Target, a YCII-related domain-containing protein from Devosiaceae: MKFLTMVKTLNPEVARQPPQALMQAIVQLGMEAGARMTETGGMSLAGTVSTRQGQLLTDGPFAEAKEMVGGYAIYELDSDAEIVRWTERFVELHRKHWPEWDGEVTILHLQQFNMAG

Starting binder, a nanobody (VHH): QGQLVESGGGLVQPGGSLRLSCADAGSTAEYSAEAWYRQAPGKERELVARIDKDGDTSYADFVKGRFTISRDNAKSTLYLQMNSLKPEDTAMYYCARLDLDSYNFRFYWGQGTRVTVSA

Folding the sequences together gives this model.
Amino acid sequence: MKFLTMVKTLNPEVARQPPQALMQAIVQLGMEAGARMTETGGMSLAGTVSTRQGQLLTDGPFAEAKEMVGGYAIYELDSDAEIVRWTERFVELHRKHWPEWDGEVTILHLQQFNMAG
Amino acid sequence: QGQLVESGGGLVQPGGSLRLSCADAGSTAEYSAEAWYRQAPGKERELVARIDKDGDTSYADFVKGRFTISRDNAKSTLYLQMNSLKPEDTAMYYCARLDLDSYNFRFYWGQGTRVTVSA
């Protein structure tokens, strides 16, 4: 089963610099996941395109995103329970080492349809 | 700084020893760890041993004291000393590094070195 996780800091004015102890613990957790984490990286906002009351609204593209807004990972795992356990472990490391951090991890199923025909 | 190159694999009899080497130019990331993984035919790649920047080590349960991970920083080389080898240790062995900057994870994988343990 394939999952996408996205981590976001909700209080970036307060939680600006992750402690060294947190980042070391996160690296160790990532090594435990190993090849099950098939893709990972940072996210920054490039822009939005929307419609409101029939009007097309475009904001961006932004020439440069100066700060990452979060990170993402794609996992290959056997169950929903597994991704919840990995994600809880990730968030618990924040509670332990960085208690002033307010954040969330969104977990999405990535449904892969057979397009080969 | 993306290339990891393993060496030292080969054919060995049960009870024998091998030392695997991984040339790694090192990381510019503030947070990193290095590891050995293995993959037997038809199985998923599994963690064998890991070492962090502070030299703290951890081993999979199946290692049972037979393997030792180490790093020589002067040579930019990661090692896996494998003793008391068993046929079930037959696998492709990979070195890996995980770098982390501000939630930007980057895995770097070597191409692997084959270890075969047979009579």

The site centered on a target helix carrying M23, I26, V27 and M31, the following loop from G34 to M37, and a strand from T40 to G42. The binder's CDR1, CDR2 and CDR3 met the helix, and its framework residues covered the loop. CDR3 also reached the strand and a patch formed by target V7, F90 and H94. Residues are numbered sequentially along each chain, not by an antibody scheme. All structures and outcomes here were computed, not measured.

## Round 1: N104D

The CDR3 substitution N104D was predicted to strengthen binding and became part of the template, the best design so far. Both residues hydrogen-bonded to the backbone of target G42, but packing shifted from G41 to G42, and the backbone of binder F105 gained a hydrogen bond to target T40. Aspartate, similar in shape but charged, may have seated the loop better along the strand.

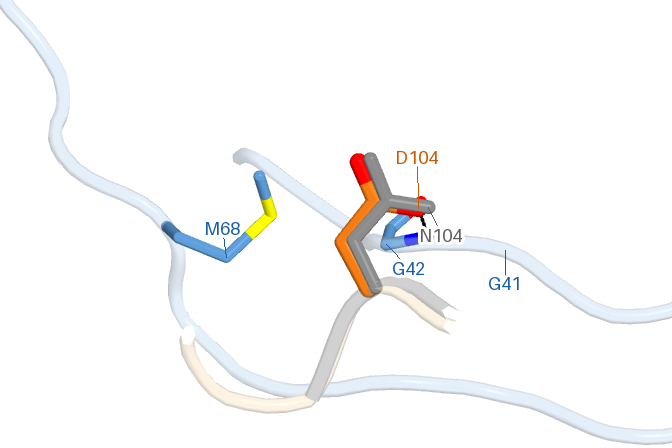
N104D beside target G41, G42 and M68, with the old side chain gray, the new one orange and target residues blue. In every panel, a dashed line is a polar contact in that particular model; some don't hold up in repeat predictions, and the text doesn't count them.

## Round 2: S102L

S102L, also in CDR3, was predicted to weaken binding and was dropped. Serine had only grazed target M23, and leucine did no more than brush P18 and M23. The added hydrophobic bulk apparently found nowhere to bury itself.

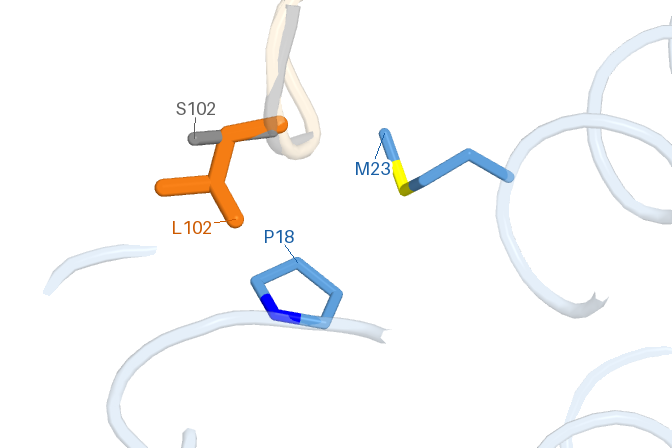
S102L with target P18 and M23.

## Round 3: E30I

In CDR1, E30I was predicted to weaken binding greatly, so the template kept E30. The glutamate had made no consistent contact with the target, yet the isoleucine variant could not be placed reliably. The contacts do not explain this loss.

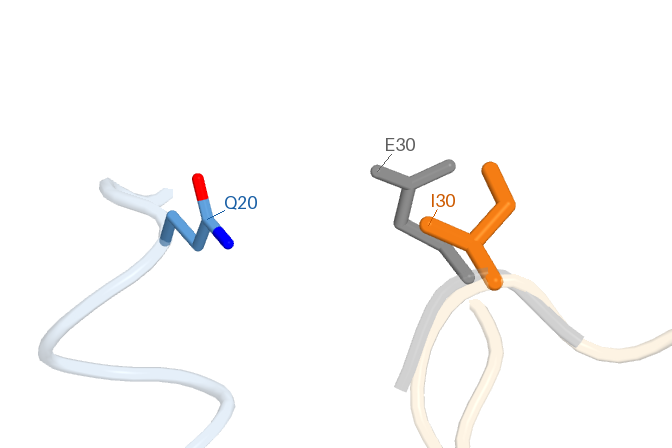
E30I near target Q20.

## Round 4: A33G

Predicted binding weakened with A33G in CDR1, and alanine stayed. Its methyl group had rested against target M31, whereas glycine only skimmed V27 and M31. Farther away, binder Y103 lost target V7, and binder D104 lost its packing and hydrogen bond with target G42. Removing the methyl and freeing the backbone may have loosened the fit across the site.

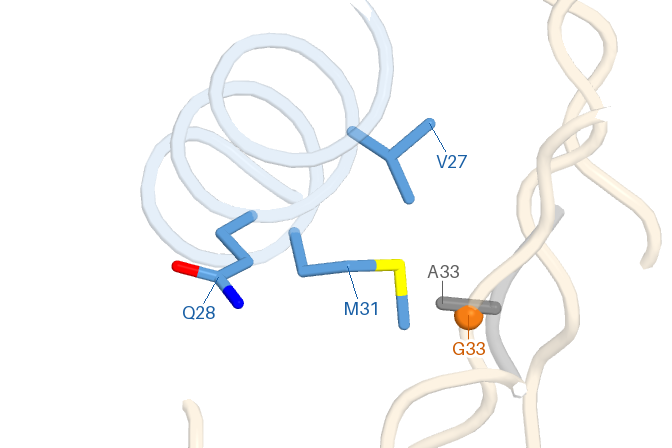
A33G with target V27, Q28 and M31.

## Round 5: Y31H

Y31H, another CDR1 substitution, was predicted to weaken binding and was not kept. Histidine lay against target Q20 and M23 just as tyrosine had, so no lost partner accounted for the result. Its smaller, more polar ring may have covered the methionine less well.

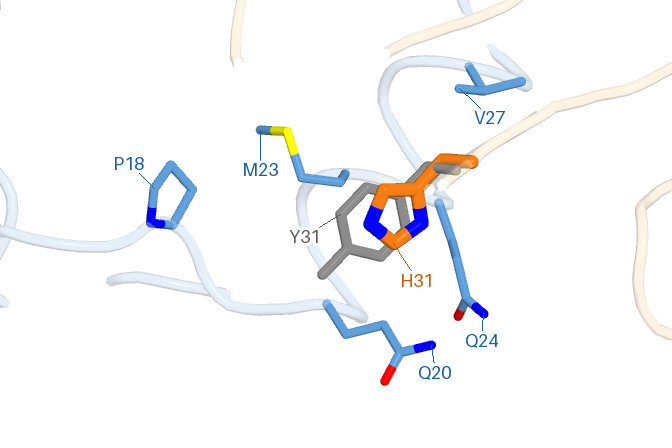
Y31H among target P18, Q20, M23, Q24 and V27.

## Round 6: Y103S

With Y103S in CDR3, binding was predicted to weaken sharply, and the template stood. Tyrosine had nestled against target V7, G70, F90 and H94 and hydrogen-bonded to H94. With serine, no dependable arrangement of the complex emerged. Serine retains a hydroxyl but lacks the ring's surface and reach, which suggests that the ring served as an anchor.

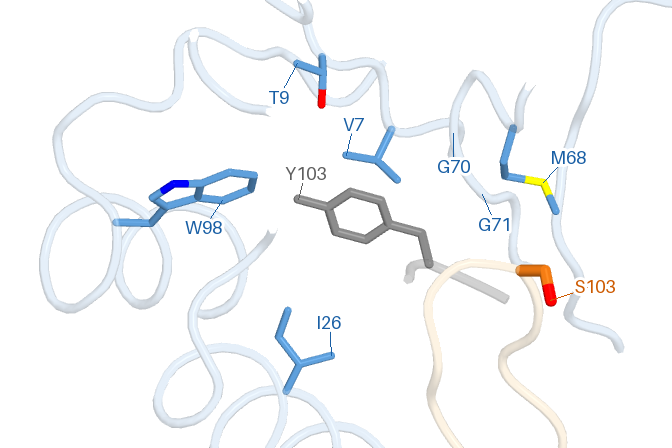
Y103S laid onto the template's pose, with target V7, T9, I26, M68, G70, G71 and W98.

## Round 7: F107Q

F107Q, near the end of CDR3, was predicted to weaken binding substantially and was set aside. Phenylalanine had covered target M31, G34 and M37. Glutamine kept M37 and hydrogen-bonded to the G34 backbone, while the backbone of binder F105 lost its bond to target T40. The new polar contact seemed a poor exchange for a nonpolar ring among methionines.

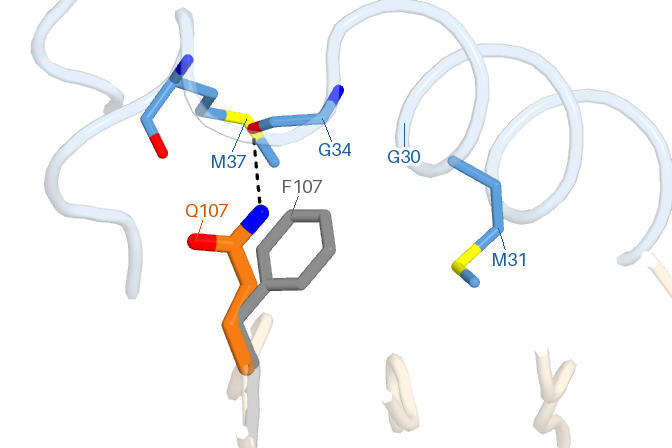
F107Q facing target G30, M31, G34 and M37.

## Round 8: S102W

S102W was predicted to weaken binding, leaving the template unchanged. Where serine had scarcely reached target M23, tryptophan pressed against Q17, P18 and M68. More contact thus brought no benefit, perhaps because accommodating the large ring strained CDR3.

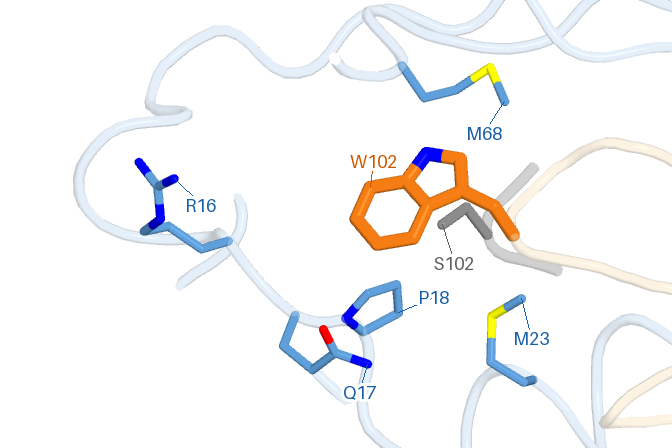
S102W with target R16, Q17, P18, M23 and M68.

## Round 9: S102G

S102G was predicted to strengthen binding and joined N104D in the template. Glycine, like serine, only grazed target M23, and the changes lay elsewhere. Binder E30, Y31 and A35 gained packing against target M23, V27 and M31, respectively. Meanwhile binder Y31 left target Q20, binder R50 lost its hydrogen bond to target Q28, and binder F107 left target M31. Since leucine and tryptophan had both fared worse, this position probably mattered for loop shape, with glycine's small size and backbone freedom letting the binder settle differently.

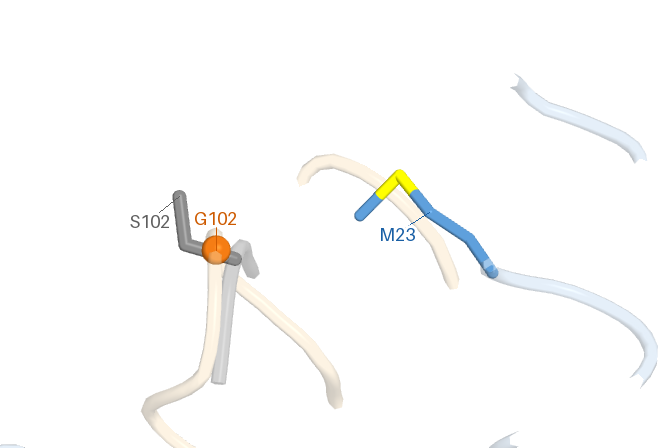
S102G beside target M23.

## Round 10: F107S

A large weakening of binding was predicted for F107S, which was discarded. In this template the phenylalanine lay over target G30 and G34, while the serine variant had no trustworthy placement. Glycines leave flat backbone exposed for a ring to cover, and neither glutamine nor serine appeared able to fill that role.

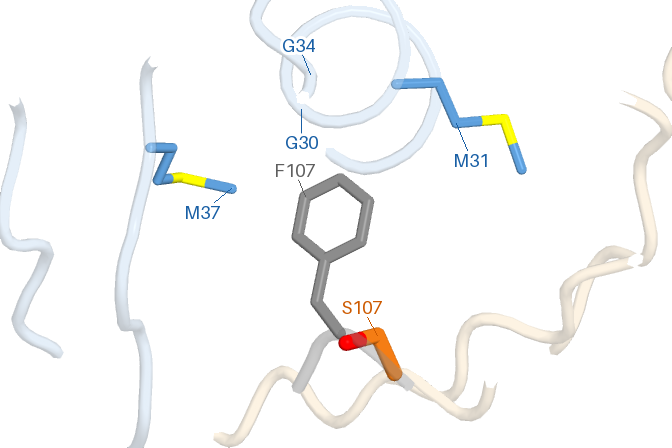
F107S with target G30, M31, G34 and M37.

## Round 11: D104E

D104E was predicted to weaken binding severely, so aspartate remained. It had touched target G41, G42 and M68 and hydrogen-bonded to the G42 backbone. Glutamate kept only the packing on the glycines. Other contacts shifted too: binder E30, Y31 and R50 lost target M23, V27 and M31, respectively, and the gains included a hydrogen bond from binder D54 to target Q24. With charge unchanged, the likely cause was length, as the shorter asparagine and aspartate had both made the G42 bond.

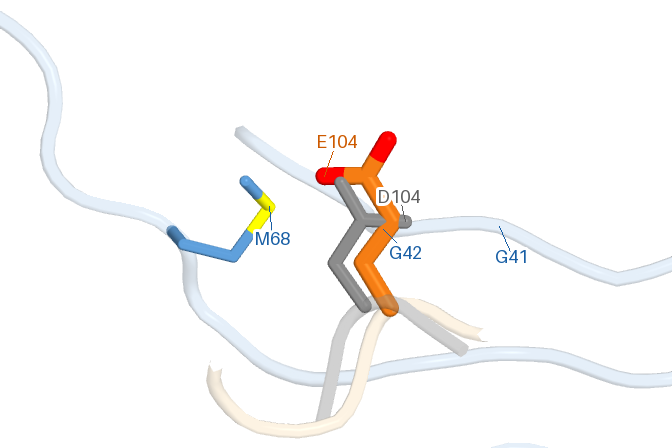
D104E against target G41, G42 and M68.

## Round 12: A33Y

Back in CDR1, A33Y was predicted to weaken binding greatly and was rejected. Alanine had fitted against target M31, but the tyrosine variant gave no reliable complex. The gap facing the helix was probably too narrow for a ring.

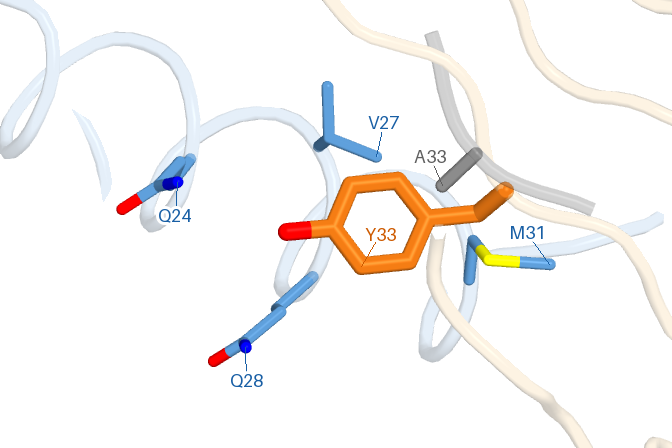
A33Y with target Q24, V27, Q28 and M31.

## Round 13: F105L

The CDR3 substitution F105L was predicted to strengthen binding and was carried forward. Phenylalanine had contacted target I26, V27, G30 and T40, whereas leucine gave up the helix and lay against M37 and T40. Its backbone kept the hydrogen bond to T40 and added one to the backbone of target G41. Binder E30 also gained a hydrogen bond to target Q17, and binder F107 regained target M37. A smaller side chain that was still hydrophobic may have let CDR3 draw closer to the strand.

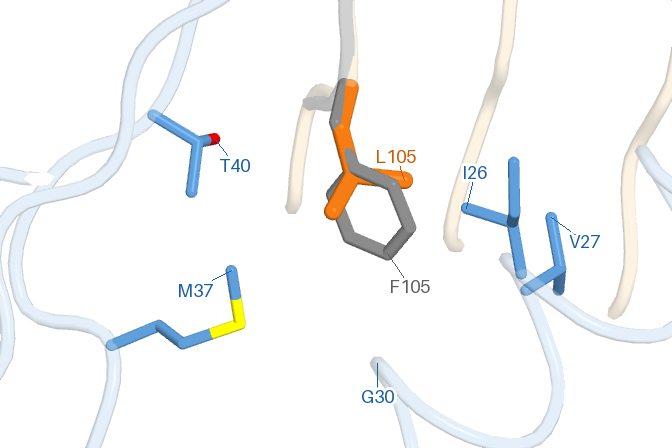
F105L among target I26, V27, G30, M37 and T40.

## Round 14: Y103S

Y103S, now on the updated template, was predicted to weaken binding and was again dropped. Tyrosine had contacted target V7, G70, F90, H94 and W101, with hydrogen bonds to H94 and W101. Serine reached only G70. Binder E30 also lost target Q17 and M23, and binder D104 lost target M68. The penalty was milder than in round 6, possibly because the substitutions adopted since then helped hold the binder in place.

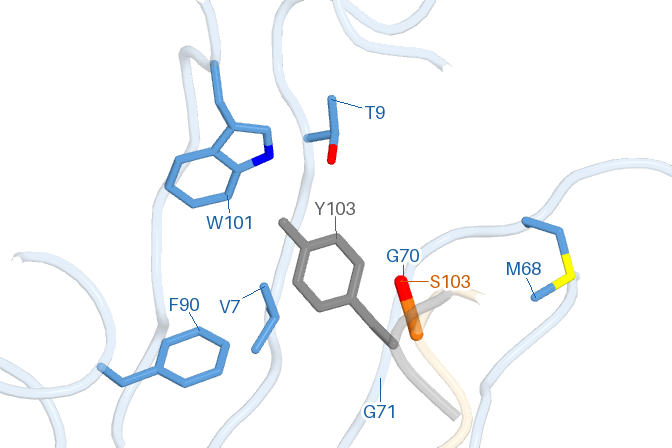
Y103S with target V7, T9, M68, G70, G71, F90 and W101.

## Round 15: Y103K

For Y103K, binding was predicted to weaken sharply, and tyrosine was retained. Of the ring's partners, lysine kept only target G70. A salt bridge between binder E44 and target R36 disappeared, as did the backbone bond between binder L105 and target G41. Lysine may have fared worse than serine because it brought a charge to a largely nonpolar patch.

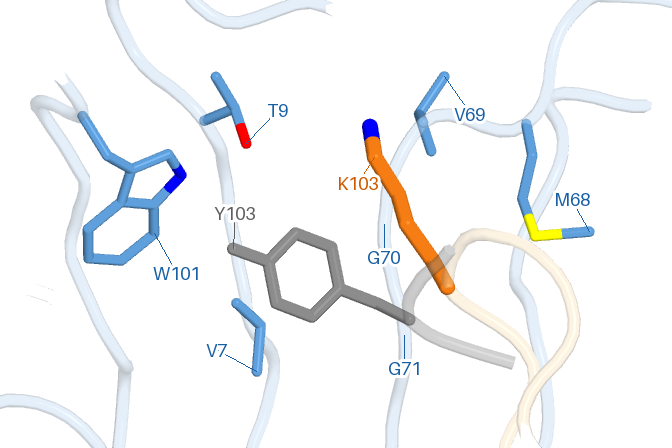
Y103K with target V7, T9, M68, V69, G70, G71 and W101.

## Round 16: A35W

A35W, in the binder's CDR1, was predicted to weaken binding severely and was left out. The alanine had sat against target M31, and with tryptophan the binder's position became uncertain. The bulky indole most likely crowded the helix.

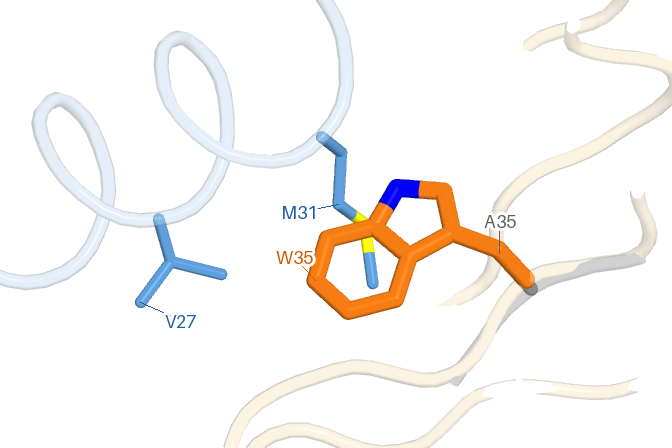
A35W laid onto the template's pose, with target V27 and M31.

## Round 17: A33W

A33W was predicted to weaken binding greatly, and the template held. Alanine's contact with target M31 gave way to a complex that could not be modelled with confidence. Taken with glycine and tyrosine, this suggested a space that suited a methyl group and excluded a ring.

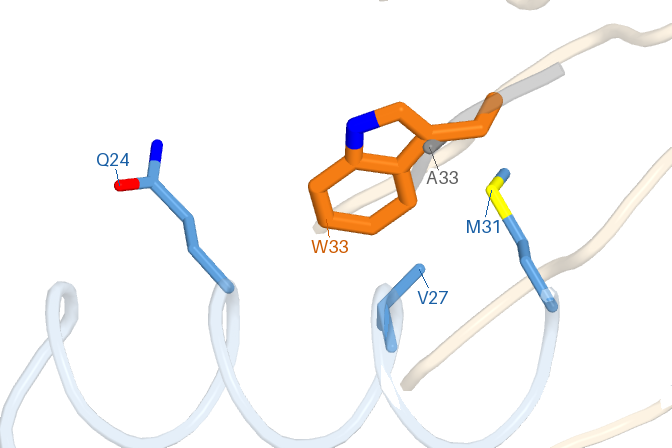
A33W with target Q24, V27 and M31.

## The best design

The highest-ranked variant carried S102G/N104D/F105L. It was predicted to bind far more strongly than the start, and its interface was modelled with confidence.

Final sequence: QGQLVESGGGLVQPGGSLRLSCADAGSTAEYSAEAWYRQAPGKERELVARIDKDGDTSYADFVKGRFTISRDNAKSTLYLQMNSLKPEDTAMYYCARLDLDGYDLRFYWGQGTRVTVSA

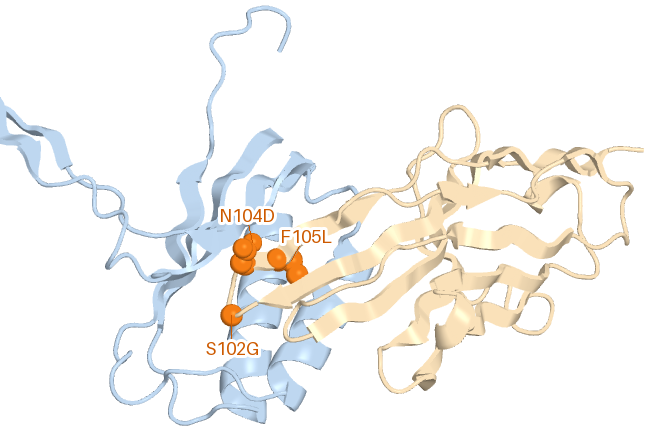
The whole final complex, with the target pale blue, the binder pale orange and the S102G/N104D/F105L substitutions as orange spheres.

## What this target wants

The predictions favored a CDR3 that combined aromatic packing with a close approach to the target's backbone. Binder position 103 did best as tyrosine, reaching target V7, F90, H94 and W101, and position 107 as phenylalanine, covering target G34 and M37. Between them, the short aspartate at 104 and the backbone of leucine at 105 hydrogen-bonded to the target strand from T40 to G42. Glycine was preferred at binder 102, despite making almost no contact.

Along the target helix, the predictions favored alanine at binder 33 and 35, both facing target M31, together with tyrosine at binder 31 and glutamate at binder 30. Binder L98 and L100 also covered the helix, and framework Y37 and R45 met the adjoining target loop, but these positions were never varied.

Predicted binding suffered from large rings at binder 33 or 35, glycine at 33, histidine at 31, isoleucine at 30, bulk at 102, a longer acid at 104, and polar or charged replacements for the rings at 103 and 107. Overall, the predictions favored side chains sized to their space over those that merely touched more of the target.